# Design review: a nanobody against a Clostridiaceae conserved domain protein

The target is a conserved domain protein from Clostridiaceae, possibly a single domain of it.

Target sequence: MLVTELVKKIDFNDSCVNKLVYANGTVILSIDLCMWKQREYQDGASELKEVTLRFLNSANYNWDSEKREEDIDYDTIIDITCKEGTVKIVLEDEDVSVLTFECNEVQVD

Starting nanobody (VHH) sequence: QVQLVESGGGLVQAGGSLRLSCVVSGSVDKPLYTGWYRQAPGKQRELVAAILKTGSTYYVDSVKGRFTISKDNAKKTVYLQMNSLKPEDTADYFCNLAYRDGGIQNVWGQGTQVTVSS

Predicted structure:
């Protein structure tokens, strides 16, 4: 699907990231998605959903943080945005981490 | 090992108030949220309110404006203030902690009964 469609469809605020990997031009983000933030949330469904995002054919990867990607430990997603083909992911633990890369296509697991 | 103990339930007249407490003993590495669920006889357990580690909250529509979830991190306690109680709020109320340990895990308290009489 298009990254622009993803960010319109899913509210990532307050969900947590378990793992971030950049390999072979793919940004992989493993998330515990908070389901009651979603418009289609139904009573009796799971409140958390494990989701993997695979941002395909990514370029210009930039990780701006005091810590390394491998040190991500259940960081909170502040926002995921896409502007002019640039994806921006803002994470918070004690400090803010900002990930940017160019990408148009994402697979949702 | 983490344990949850609820208290504060009881019998109350319609229009009255109760405050439920959930004391968390022990700790988990990767907490996501603490929630209050309720289950009336013959019904499915439903999420009533939740508070995330960030302090963000959720309420089911039937309790919005009447119930307030809050936490005191120093006391490791999560509260549910229930105001303007109605007979339909009668249920067994359960505290839940959701966290990650390999997969997503849930710990439940044993519940506290709330009975609202008309």
């Amino acid at each position: 699907m298009l990254v622009t469609e993803l960010v319109k469809k899913i509210d990532f605020n307050d969900s947590c990231v378990n793992k971030l990997v950049y390999a072979n031009g793919t940004v992989i983000l493993s998330i515990d998605l908070c389901m009651w933030k979603q418009r289609e949330y139904q009573d009796g469904a799971s409140e958390l959903k494990e989701v993997t995002l695979r941002f395909l054919n990514s370029a210009n990867y930039n990780w701006d943080s005091e810590k390394r990607e491998e040190d991500i430990d259940y960081d909170t997603i502040i926002d995921i945005t896409c502007k002019e083909g640039t994806v921006k992911i803002v994470l918070e633990d004690e400090d803010v981490s900002v990930l940017t890369f160019e990408c148009n296509e994402v697979q949702v697991d | 090992q983490v344990q949850l103990v609820e208290s504060g339930g009881g019998l109350v007249q319609a229009g009255g108030s109760l405050r439920l407490s959930c004391v968390v003993s022990g700790s988990v590495d990767k907490p996501l949220y603490t929630g209050w669920y309720r289950q009336a006889p013959g019904k499915q357990r439903e999420l009533v309110a939740a508070i995330l580690k960030t302090g963000s909250t959720y309420y089911v529509d039937s309790v919005k404006g009447r119930f307030t979830i809050s936490k005191d991190n120093a006391k490791k306690t999560v509260y549910l203030q229930m105001n303007s109680l109605k007979p339909e709020d009668t249920a067994d109320y359960f505290c839940n902690l959701a966290y990650r340990d390999g997969g997503i895990q849930n710990v439940w308290g044993q519940g506290t009964q709330v009975t609202v009489s008309s």

Residues are numbered sequentially along each chain, not by an antibody scheme. The target site mixes aromatic and nonpolar residues, including Trp36, Leu48 and Tyr74, with acidic ones such as Asp14, Asp32, Glu47 and Glu50. All structures and binding outcomes here come from computation, not measurement.

## CDR3 and CDR1

The first design makes the binder substitution Asn106Asp, at a CDR3 position with no stable target contact. It is predicted to be tolerated, and the start remains the running best. Aspartate likewise forms no lasting contact, which probably explains the even result.

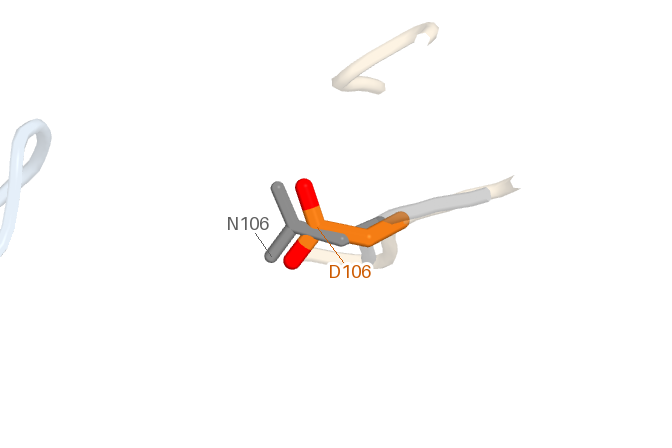
Asn106Asp, with the old side chain gray and the new one orange; target residues, blue in close-ups, are too distant to appear here. Dashes in these pictures mark polar contacts in a single prediction; the discussion ignores those that don't recur across predictions.

Tyr33Arg replaces a CDR1 ring that rests against target Trp36, Glu47 and Leu48. The design underperforms badly in silico and is dropped. No reliable bound structure emerges, so it is only a guess that a long, charged side chain fits poorly here.

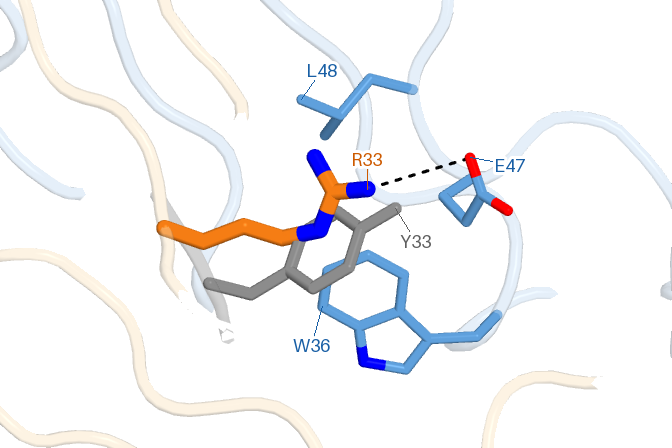
Tyr33Arg beside target Trp36, Glu47 and Leu48.

## CDR2 at target Trp36

Tyr58Arg removes a ring lying against target Trp36 and Tyr41. It is predicted to be severely damaging, so the start is retained. Arginine still reaches both residues, suggesting that a flexible, charged chain is a poor substitute for a ring on this aromatic surface.

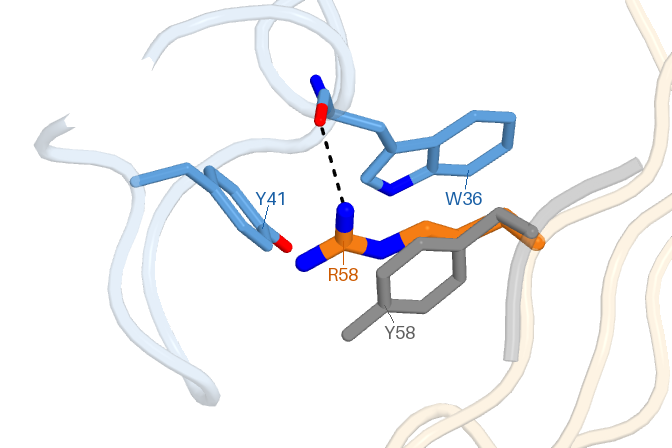
Tyr58Arg with target Trp36 and Tyr41.

The next design combines Asp29Ser, at a CDR1 position without persistent contacts, and Tyr58His, facing target Trp36 and Tyr41. It outperforms the start in silico and becomes the running best. His58 keeps the Trp36 contact, binder Leu47 loses its own, and Ser29 stays unengaged. Target Asp43 now meets binder Val60 and no longer lies near binder Glu46. Less charge repulsion may help, but neither substitution can be credited alone.

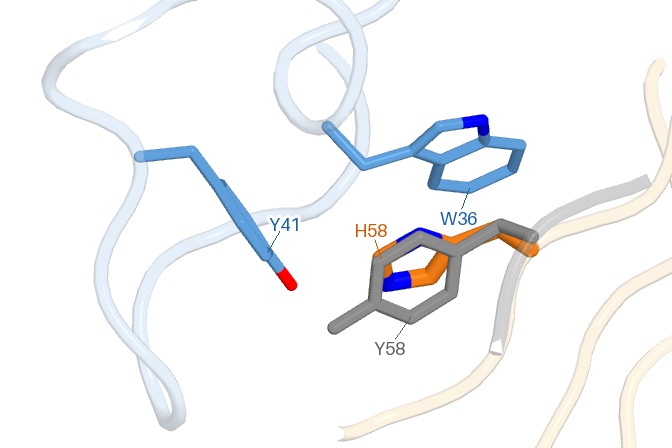
Tyr58His against target Trp36 and Tyr41.

His58Thr exchanges the ring on target Trp36 for a short, branched side chain. The predicted damage is large, and histidine stays. Threonine still touches Trp36, so the contacts do not explain the loss, though a preference for a flat ring would fit this and the arginine result.

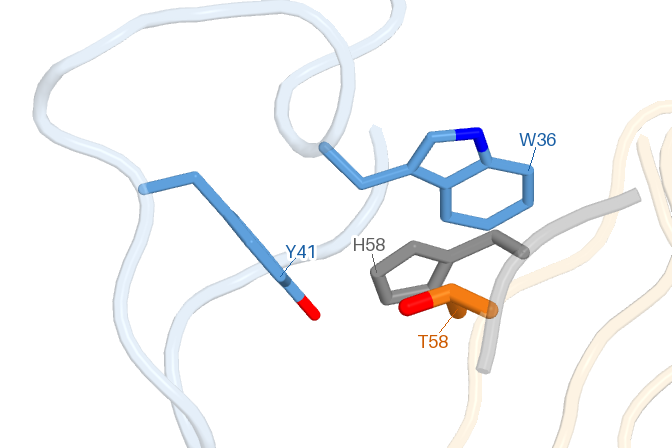
His58Thr near target Trp36 and Tyr41.

## CDR1 and CDR3 around target Glu47 and Leu48

Tyr33Phe takes the hydroxyl off the ring that meets target Trp36, Glu47 and Leu48. The substitution is predicted to be neutral and is not carried forward. Phenylalanine keeps the same partners, so the hydroxyl appears dispensable.

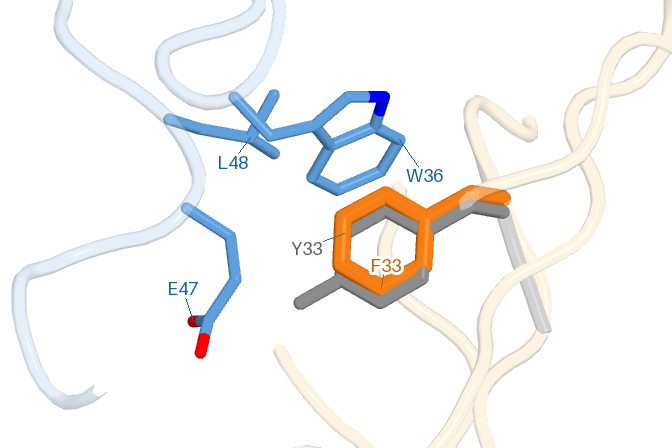
Tyr33Phe alongside target Trp36, Glu47 and Leu48.

Tyr33Arg, at that same patch, is now paired with Arg100His. Binder Arg100 forms salt bridges with target Asp32 and Glu50, hydrogen-bonds to Asn18 and touches Tyr74. The pair underperforms the running best in silico and is set aside. Arg33 gains a salt bridge to target Glu47 but leaves Leu48, while His100 hydrogen-bonds to target Asp32 without either original salt bridge. Weaker charge pairing in CDR3 may contribute, although the two effects cannot be separated.

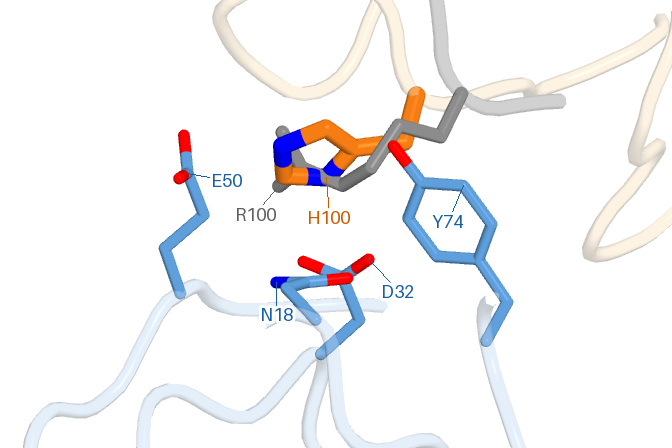
Arg100His among target Asn18, Asp32, Glu50 and Tyr74.

Ala98Gln lengthens a CDR3 residue that only grazes target Leu48. It is predicted to be advantageous and joins the running best. Glutamine settles against Leu48, plausibly filling a gap. Elsewhere, the backbone of binder Pro31 hydrogen-bonds to target Tyr74, and binder Leu32 and Lys53 reach target Asp32 and Cys16, respectively. These gains seem to outweigh binder Tyr37 and Leu47 parting from target Glu47.

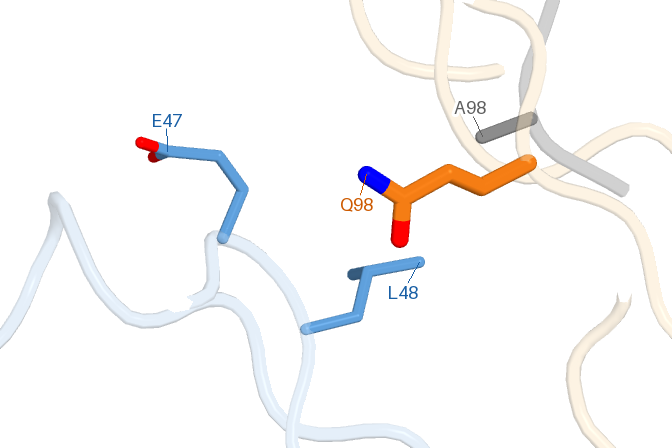
Ala98Gln with target Glu47 and Leu48.

## CDR2 between target Asp14 and Trp36

Thr54Arg replaces a residue that hydrogen-bonds to target Asp14 and sits against Thr76. In silico, the design underperforms by a wide margin and is discarded. Arginine stretches to target Ile78 and forms a salt bridge with Glu92, but abandons Asp14, and binder Pro31 loses its hydrogen bond. The new charge pair apparently cannot replace the close fit of a small hydroxyl residue.

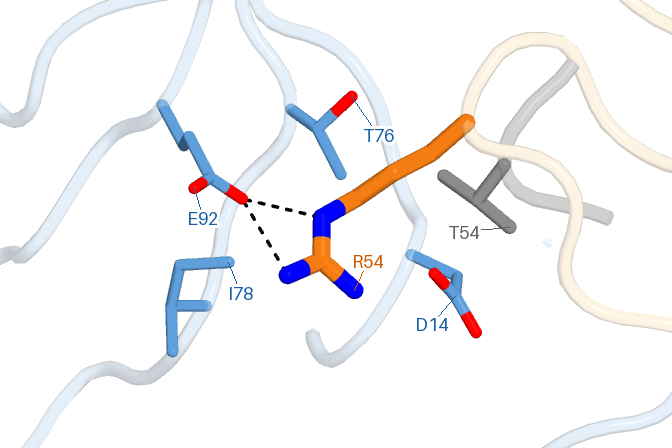
Thr54Arg with target Asp14, Thr76, Ile78 and Glu92.

Another design joins Thr54Arg to His58Phe, altering the partners of target Asp14 and Trp36 together. The combination is predicted to be highly damaging and is not kept. No dependable binding arrangement is found. Thr54Arg alone could account for a large drop, so little is learned about phenylalanine.

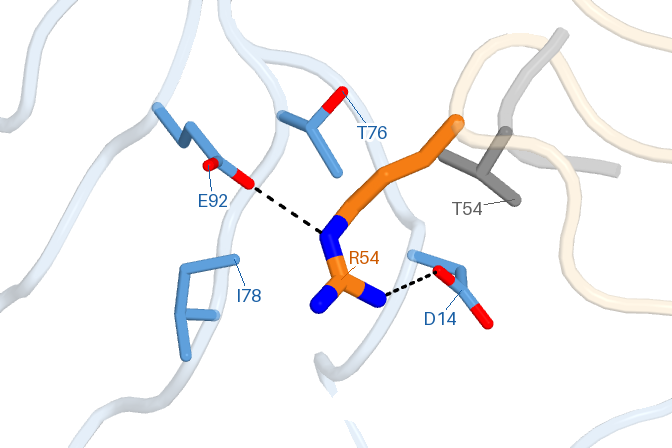
Thr54Arg in the paired design, near target Asp14, Thr76, Ile78 and Glu92.

Ser56Tyr and His58Tyr change another hydrogen-bond partner of target Asp14 and the ring on Trp36. This design greatly underperforms in silico, leaving the running best unchanged. Binder Tyr58 still meets Trp36, but Tyr56 lies against target Lys37 with no bond to Asp14. That loss is a plausible cause, though reverting position 58 may also cost something.

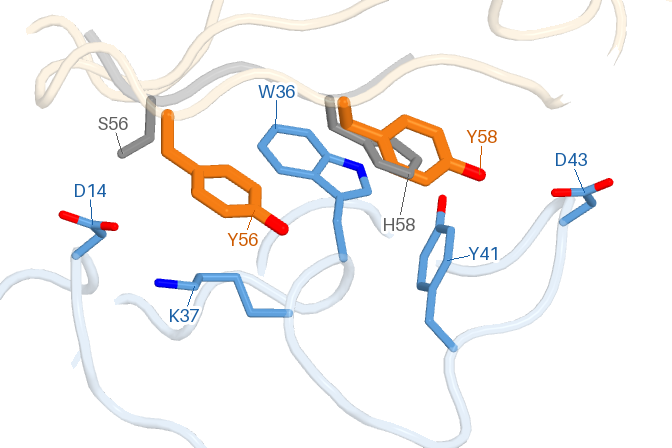
Ser56Tyr and His58Tyr with target Asp14, Trp36, Lys37, Tyr41 and Asp43.

Ser56Tyr is also tested with Arg100Lys, replacing the serine on target Asp14 and the arginine on target Asn18, Asp32 and Glu50. Heavy damage is predicted, and neither is adopted. The complex cannot be modelled with confidence. Lysine keeps the charge but lacks arginine's forked hydrogen-bonding group; either that or the bulkier residue 56 could be responsible.

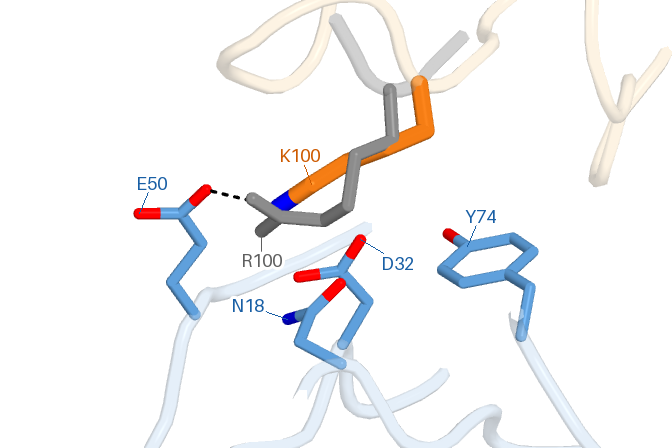
Arg100Lys beside target Asn18, Asp32, Glu50 and Tyr74.

Leu52Phe enlarges a side chain nestled against target Cys34 and Trp36. It underperforms sharply in silico, so leucine remains. Phenylalanine keeps both contacts and adds target Leu48, but binder Pro31, Leu32 and Tyr33 each lose an interaction. The extra bulk probably displaces CDR1.

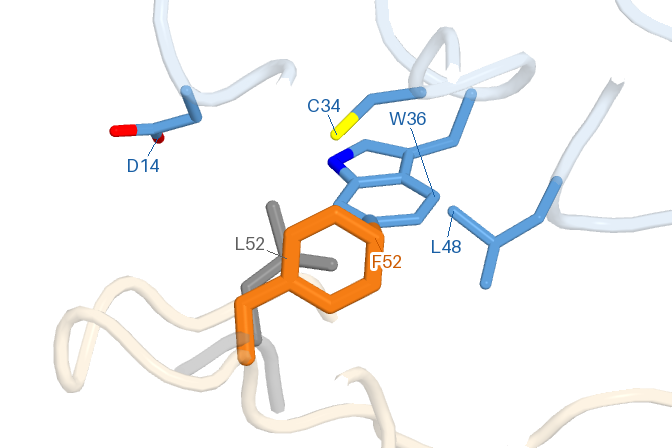
Leu52Phe among target Asp14, Cys34, Trp36 and Leu48.

## The surface around target Leu48

Tyr33Ser removes the ring spanning target Trp36, Glu47 and Leu48. This substitution is predicted to be advantageous and is carried forward. Serine hydrogen-bonds to Glu47, and binder framework residues Tyr37 and Leu47 regain their contacts with it. A small polar residue seems to leave the glutamate room to engage the framework, so the ring is acceptable but unnecessary.

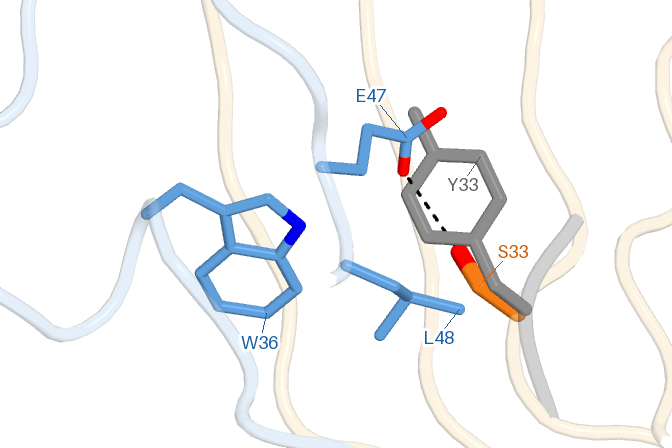
Tyr33Ser facing target Trp36, Glu47 and Leu48.

Leu32Tyr alters a CDR1 residue surrounded by target Cys16, Asp32, Leu48 and Tyr74. It is predicted to be strongly damaging and is rejected. Tyrosine hydrogen-bonds to the backbone of target Asp14 and reaches Cys34, but binder Pro31 and Ser33 lose their hydrogen bonds, and binder Leu52 leaves Cys34. As at position 52, a larger residue appears to unsettle its neighbours.

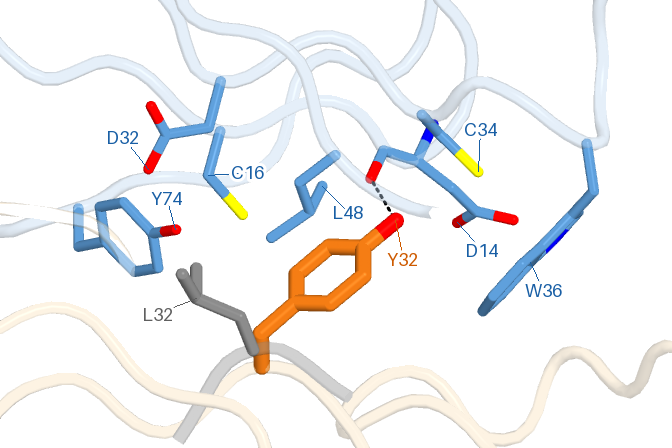
Leu32Tyr amid target residues including Asp14, Cys16, Cys34, Leu48 and Tyr74.

Ser33Tyr with Ile104Pro replaces the serine bonded to target Glu47 and a CDR3 isoleucine lying across target Asp32, Leu48 and Glu50. The design substantially underperforms in silico, and the running best stands. Tyr33 resumes its earlier contacts, while Pro104 holds none. Undoing Tyr33Ser probably explains part of the drop, and proline may add to it by removing packing and constraining the loop.

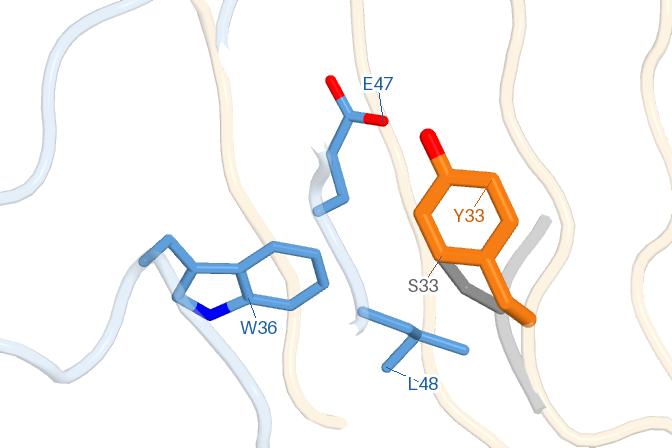
Ser33Tyr next to target Trp36, Glu47 and Leu48.

## The whole interface

The best design carries Asp29Ser, Tyr33Ser, Tyr58His and Ala98Gln. It far outperforms the start in silico, and its interface is predicted with confidence.

Final sequence: QVQLVESGGGLVQAGGSLRLSCVVSGSVSKPLSTGWYRQAPGKQRELVAAILKTGSTHYVDSVKGRFTISKDNAKKTVYLQMNSLKPEDTADYFCNLQYRDGGIQNVWGQGTQVTVSS

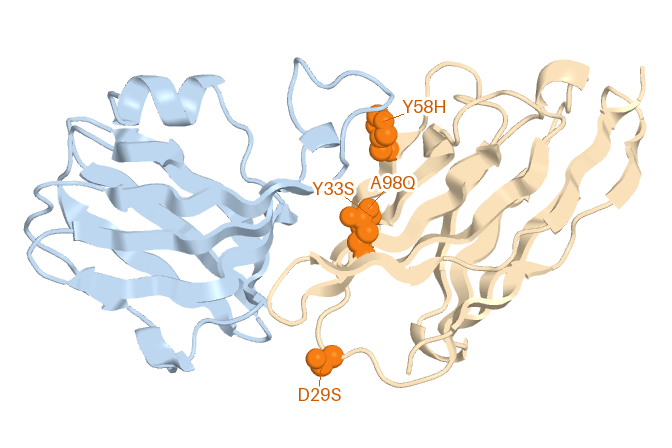
The final complex, with the target pale blue, the binder pale orange and side chains that differ from the start as orange spheres.

The predictions favor small hydroxyl residues facing two of the target's acids: binder Thr54 and Ser56 at Asp14, and binder Ser33, supported by Tyr37, at Glu47. They favor leucines at binder positions 32 and 52, glutamine at 98 against target Leu48, and a ring at 58 against target Trp36, with histidine in the best design. Binder Arg100 and Ile104 cover target Asp32 and Glu50 and seem worth keeping, although neither is tested alone.

The predictions disfavor arginine at binder positions 33, 54 and 58 despite the acidic site, along with threonine at 58 and the aromatic replacements tried at 32 and 52. Added bulk appears useful where a gap exists, and costly where it disturbs neighbouring hydrogen bonds.